The binder covers a mostly helical patch of its target, where hydrophobic side chains lie among polar and charged ones. The target is a restriction endonuclease type IV Mrr domain-containing protein from Candidatus Prometheoarchaeum syntrophicum, possibly just one domain of it, and the binder is a 68-residue minibinder. Every structure and change in binding described here is a computer prediction, not a measurement.

Target sequence: MDVQKKMENELSLTELTKKFFSRKYEYIIPENPIKGRSGQKWKFNAFVMYENQKYGVFIREWNRSIGVNQIRQLEKACRDTKCAGGIIVGDTFSCNAEIFGENLGIQVVERSTLVQKMQNGI

Starting binder: NPEEEADALRTEEQLDRVASLMREFKESLKAGKLAAAEELDAFFEAYPGRISRIMQRNYERALEAFLQ

Here is the predicted structure of the unmutated complex.
Amino acid sequence: MDVQKKMENELSLTELTKKFFSRKYEYIIPENPIKGRSGQKWKFNAFVMYENQKYGVFIREWNRSIGVNQIRQLEKACRDTKCAGGIIVGDTFSCNAEIFGENLGIQVVERSTLVQKMQNGI
Amino acid sequence: NPEEEADALRTEEQLDRVASLMREFKESLKAGKLAAAEELDAFFEAYPGRISRIMQRNYERALEAFLQ
């Protein structure tokens, strides 16, 4: 394993996510919460631009499983701010998170998936 | 608040339940079978709202495709 690959395995989830998406996409880190149509302000970790569509990003550096309610919150934030969909990144998710996210246009992404894809040149 | 009252799906347990039923349903279709359809129908009637309508629409599309 070269030094670059070793460093990628040691990155924080936030740094890994930025590195991964910035390779192929515009990756925007907002300075302030985003006010939605409801008047509520939403704290996105980032936005990913894909095919002229904005995807809201939540990153959860949690020691516990990320549950379906976090996916609901991201979907709500995305709908309120006119995002096309969302991406939620974490280490561990509840067993139903992926299917719940799929139904709501929210992609569930584990650290291991990001690491694997970067090591394989994807 | 009124938006949350209009969306009857509120708790992690309720959200997890509908996700579990959708998983069972989709896995059954891969096996050429039909499972959880009556439970999903009852769930969507019991818990109306935006999230349920989204999931119900996906469920109905998959069910229609399977029955063809």

The patch includes the target's hydrophobic V68, I99, F100 and L104, polar N69, N96 and N103, and charged R72, E75, R79 and E102. The binder meets it mainly with helices 2 and 4. Below, residues numbered under 60 are the binder's, and higher numbers are the target's. Each variant is made from and compared with the working design, the best so far.

How does D16Q+K26M+I51L compare with the starting binder?

Result: Predicted affinity decreases. In the starting binder, D16 hydrogen-bonds to target N96, K26 lies against I99 and forms a salt bridge with E102, and I51 rests on R72. Methionine cannot form that salt bridge, but the variant has no reliable pose and the three effects cannot be separated. The starting binder stays.

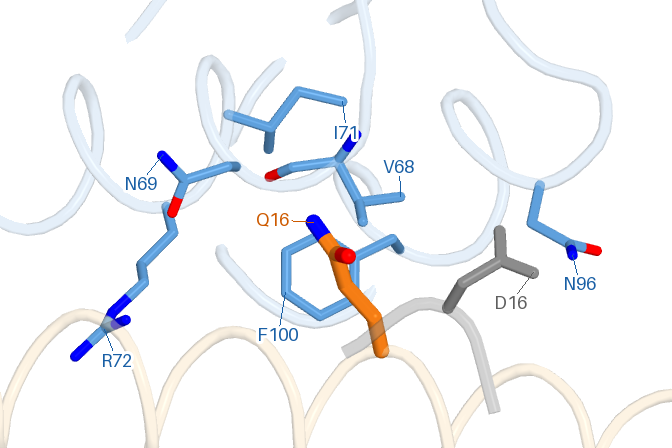
D16Q is laid onto the earlier pose near target V68, N96 and F100, with the old side chain gray, the new one orange and target residues blue. Throughout, dashed lines are the polar contacts of just the one model drawn; a bond that most other predictions lack is treated as absent in the text.

What does M55F do in helix 4?

Result: Predicted affinity increases sharply. M55 touches target F100 and N103; phenylalanine keeps both and reaches L104, while binder M22 gains contact with I99 and N103. The broad, rigid ring probably fills this largely hydrophobic site better. This variant becomes the working design.

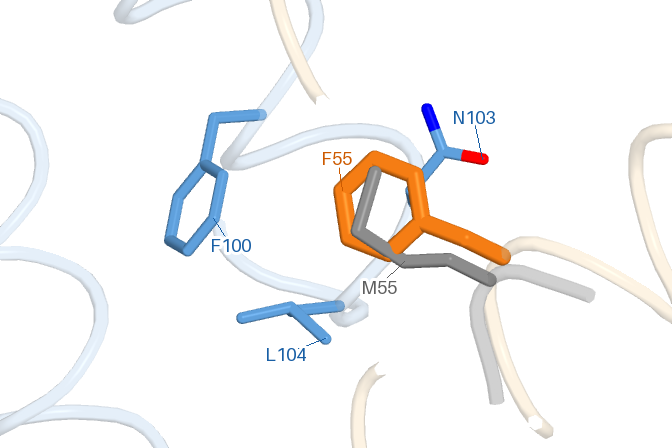
M55F is shown with target F100, N103 and L104.

What happens with R10I+L15M+I51L?

Result: Predicted affinity increases. Loop position 10 keeps its backbone hydrogen bond to target R72. In helix 2, M15 adds N69 to leucine's contacts with V68, R72 and F100, and position 51 shifts from R72 to F100 and L104. Elsewhere, E12's hydrogen bond moves from the backbone of V68 to that of N69, D16 adds a backbone hydrogen bond to N96, and M22 loses N103. Better hydrophobic fit may explain the gain, though no mutation is isolated. All three are carried forward.

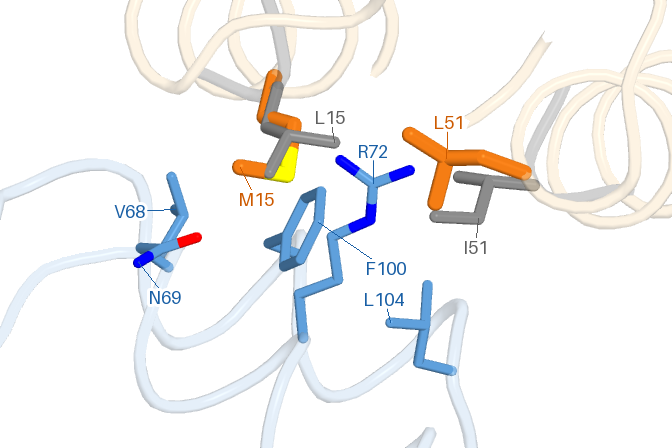
L15M and I51L are shown with target V68, N69, R72, F100 and L104.

How does D16E+R23A+S52F fare?

Result: The variant brings an increase in predicted affinity. The longer E16 trades hydrogen bonds to target N96 for one to S94 and contact with V68. A23 gives up arginine's hydrogen bonds to N96 and the C95 backbone, and position 52 has no consistent target contact before or after. Meanwhile, I10 settles against R72, E12 bonds to N69's side chain, L51 swaps F100 for R72, and M22 leaves I99. This mix of gains and losses does not clearly explain the outcome. All three mutations join the working design.

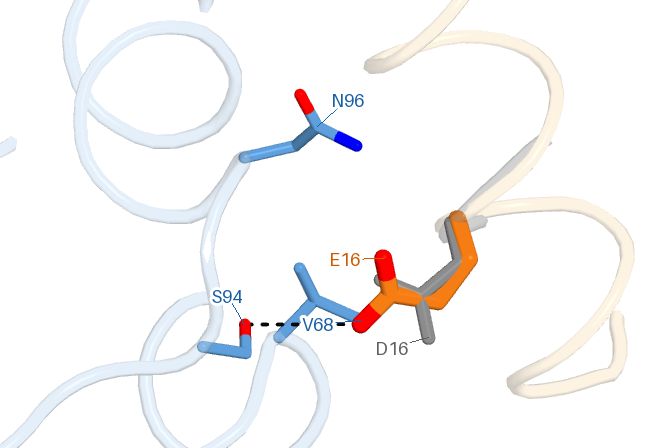
D16E is shown with target V68, S94 and N96.

What is the effect of K26L in helix 2?

Result: Predicted affinity decreases greatly, and no dependable pose emerges. Lysine offers a hydrocarbon stem to target I99 and a positive tip to E102. Leucine, like the methionine tried earlier, offers only the hydrophobic part, suggesting that the salt bridge matters. K26 stays.

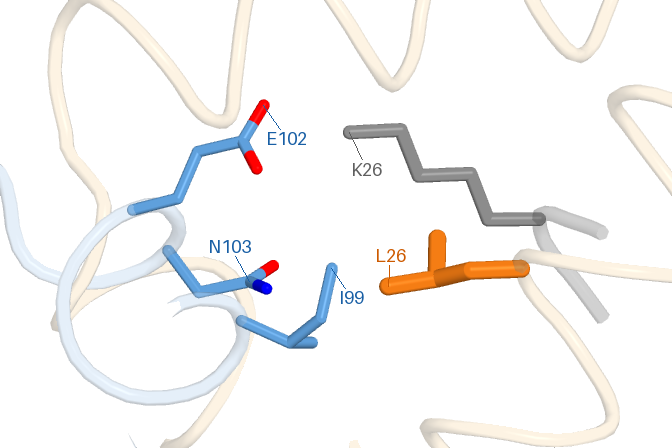
K26L is laid onto the earlier pose beside target I99, E102 and N103.

What follows from E12N+A19F+S20Y?

Result: There is a large decrease in predicted affinity. E12 hydrogen-bonds to target N69, A19 sits against F100, and S20 only grazes N96. Two new aromatic rings could crowd this face of helix 2, and asparagine is shorter than glutamate, but the pose is too uncertain to tell. None is kept.

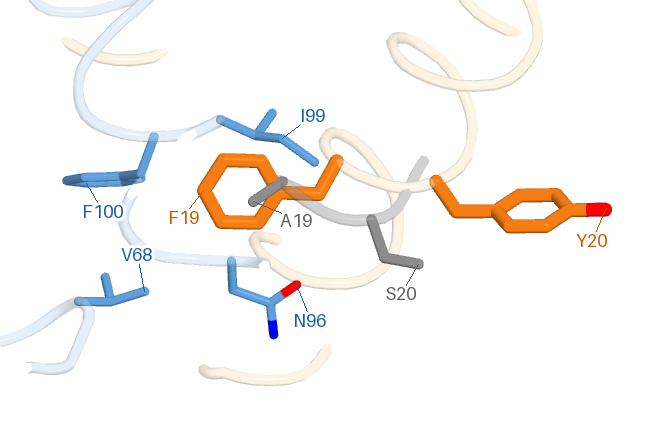
A19F and S20Y are shown with target V68, N96, I99 and F100.

How does the binder respond to N58Y in helix 4?

Result: Predicted affinity decreases steeply. N58 hydrogen-bonds to both the side chain and backbone of target N103. The variant cannot be placed with confidence, but a bulky tyrosine seems unlikely to reproduce what the compact amide does. N58 stays.

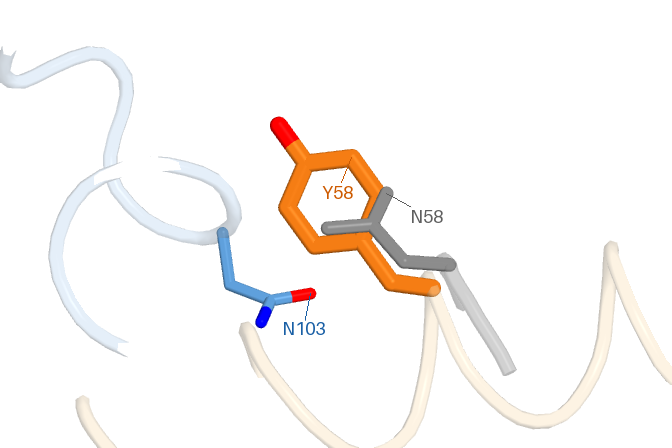
N58Y is shown with target N103.

What does A19F+S20Q+I54H do?

Result: It decreases predicted affinity substantially and leaves the pose unresolved. The mutations enlarge A19 beside target F100 and S20 near N96, and replace I54, which lies on L104, with a more polar ring. A19F has now appeared in two weaker variants, hinting at limited room, although it is never tested alone. The working design stands.

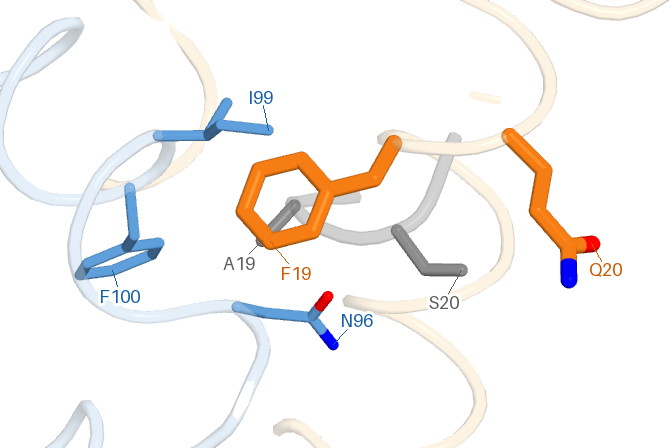
A19F and S20Q are shown with target N96, I99 and F100.

What happens with L51W?

Result: A large decrease in predicted affinity follows. L51 contacts target R72 and L104. With no trustworthy pose for the variant, the cause is an inference: tryptophan is probably too large for this space. L51 stays.

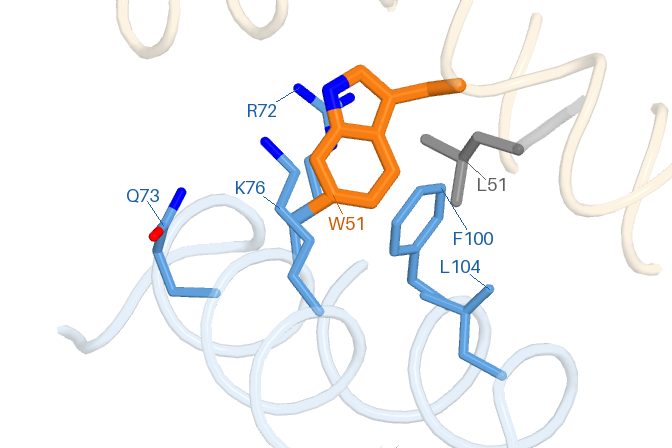
L51W is shown with target R72, Q73, K76, F100 and L104.

And with L51N?

Result: Predicted affinity again decreases sharply, without a reliable pose. Asparagine is close to leucine in size but polar, a poor partner for target L104 and the hydrocarbon stem of R72. Together, the two single mutations suggest that this site needs both moderate size and hydrophobicity. Leucine is retained.

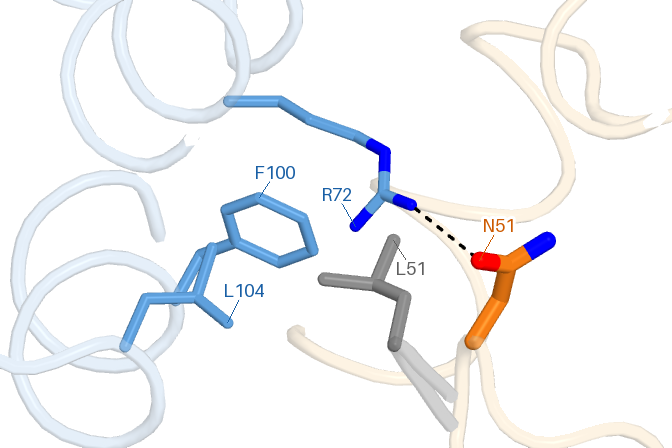
L51N is shown with target R72, F100 and L104.

How does I10M+A19P+L51F compare?

Result: Predicted affinity decreases markedly, and the binder's placement is uncertain. The mutations replace I10 on target R72, A19 on F100, and L51 on R72 and L104. Proline may disrupt helix 2, and phenylalanine may crowd position 51, but neither is isolated. The variant is set aside.

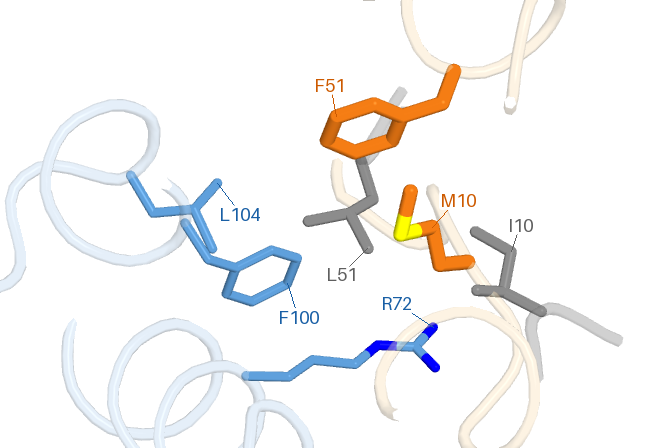
L51F and I10M are laid onto the earlier pose with target R72, F100 and L104.

What does the charge reversal E16R do?

Result: Predicted affinity is essentially unchanged. Arginine loses the hydrogen bond to target S94 and only brushes V68, against which glutamate packs. Neither the negative charge nor these contacts therefore appear essential. The working design keeps E16.

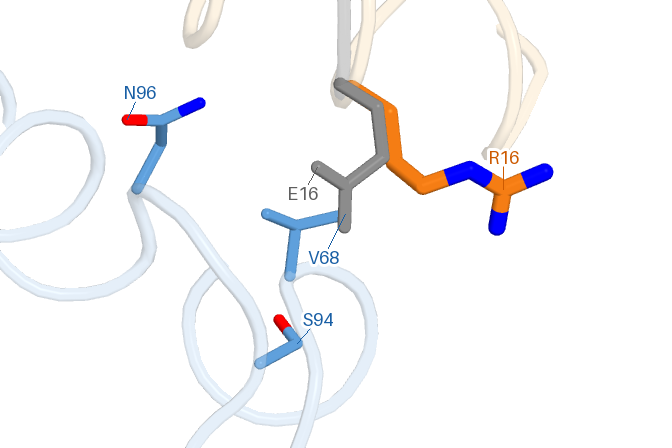
E16R is shown with target V68, S94 and N96.

What comes of D7E+E12D+R50Y?

Result: The variant decreases predicted affinity greatly and has no convincing pose. D7, in helix 1, bonds to target R72 through its backbone, which glutamate could also do. E12D shortens the side chain that meets N69. R50 forms a salt bridge with E75 and lies against R79 despite their like charges. Tyrosine cannot make that bridge, one plausible cause among several. None is kept.

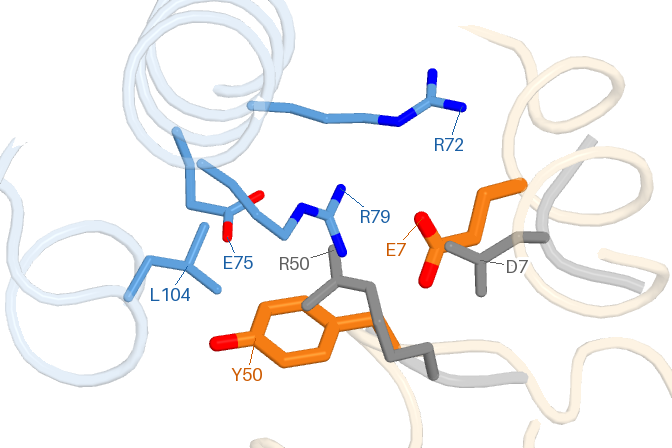
R50Y and D7E are shown with target R72, E75, R79 and L104.

How does E12D+A23G+R50K fare?

Result: Predicted affinity shows a large decrease. D12 keeps the hydrogen bond to target N69 but no longer packs against it. G23 loses alanine's faint contact with N96 and may loosen helix 2. K50 loses the E75 salt bridge and the packing on R79, yet stays near R79's positive charge. Repulsion without compensation may contribute, though the effects are not separated. The working design stands.

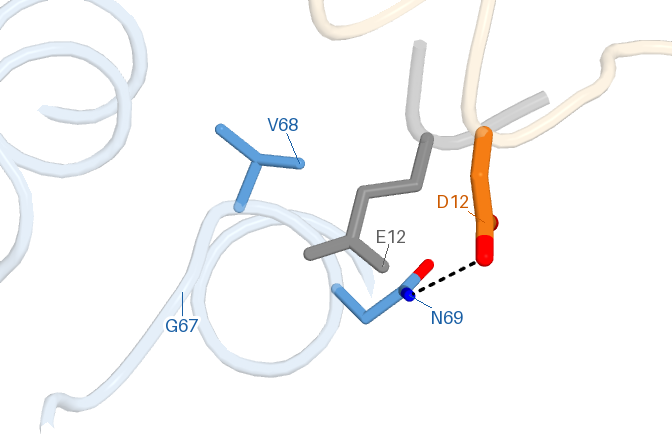
E12D is shown with target G67, V68 and N69.

What is the effect of E12Q+M15F+I54Q?

Result: Predicted affinity decreases steeply, with the pose left in doubt. E12Q removes the charge beside target N69, and I54Q puts a polar group where isoleucine meets L104. M15F replaces a flexible chain touching V68, N69, R72 and F100 with a rigid ring. Any of these could be responsible, and none is carried forward.

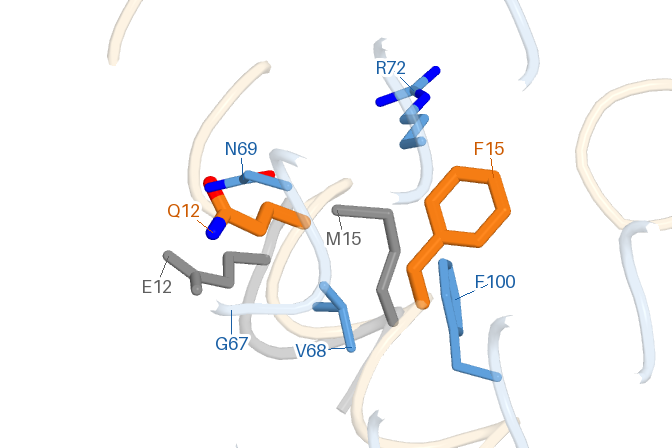
M15F and E12Q are laid onto the earlier pose with target V68, N69, R72 and F100.

What happens with I10V+A23R+L51K?

Result: The decrease in predicted affinity is large, and no reliable pose is found. Valine shortens the side chain resting on target R72, and A23R restores the starting residue near N96 and I99. Lysine at 51 would put a positive charge by R72 and L104, making it a likely but unproven cause. The working design stays.

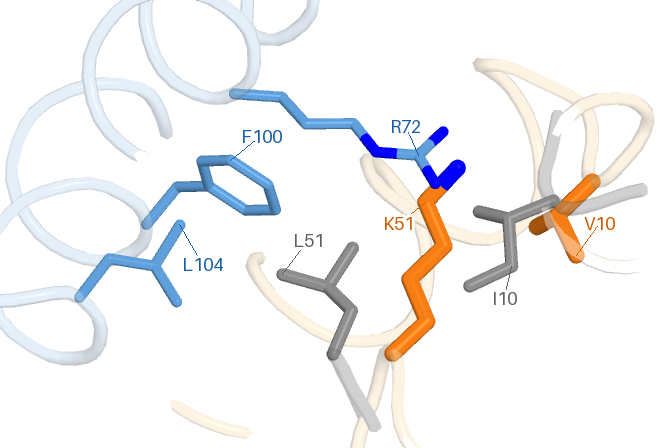
L51K and I10V are shown with target R72, F100 and L104.

The best design overall is R10I+L15M+D16E+R23A+I51L+S52F+M55F. It has a confidently modelled interface and much higher predicted affinity than the starting binder.

Final binder: NPEEEADALITEEQMERVASLMAEFKESLKAGKLAAAEELDAFFEAYPGRLFRIFQRNYERALEAFLQ

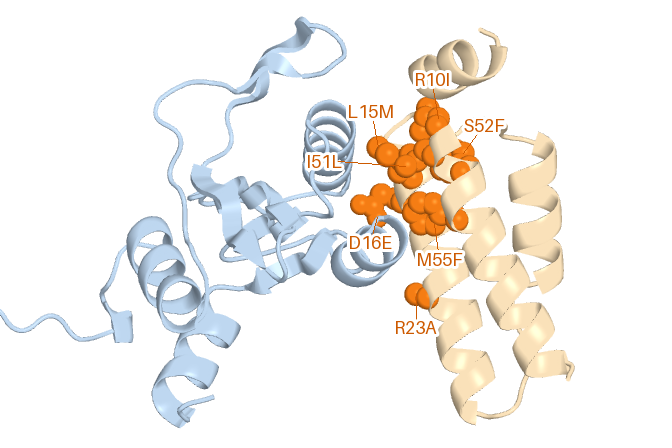
The final complex shows the target in pale blue and the binder in pale orange, with side chains that differ from the start as orange spheres.

For this target, the predictions favor well-fitted hydrophobic side chains bordered by specific polar contacts. Single mutations give the clearest evidence: an aromatic ring at binder position 55 against target F100, N103 and L104; a medium aliphatic residue at 51 against R72 and L104; lysine at 26 for I99 and E102; and asparagine at 58 for N103. Evidence from combined mutations more tentatively favors I10 on R72, E12 at N69, flexible M15 across V68 and F100, small A19 against F100, R50 paired with E75, and hydrophobic I54 on L104. Position 16 tolerates either charge.

The predictions disfavor bulky or polar residues at 51, an uncharged hydrophobic residue at 26 and tyrosine at 58. Less certainly, they also disfavor a ring or proline at 19, polar residues at 54 and loss of the salt bridge at 50.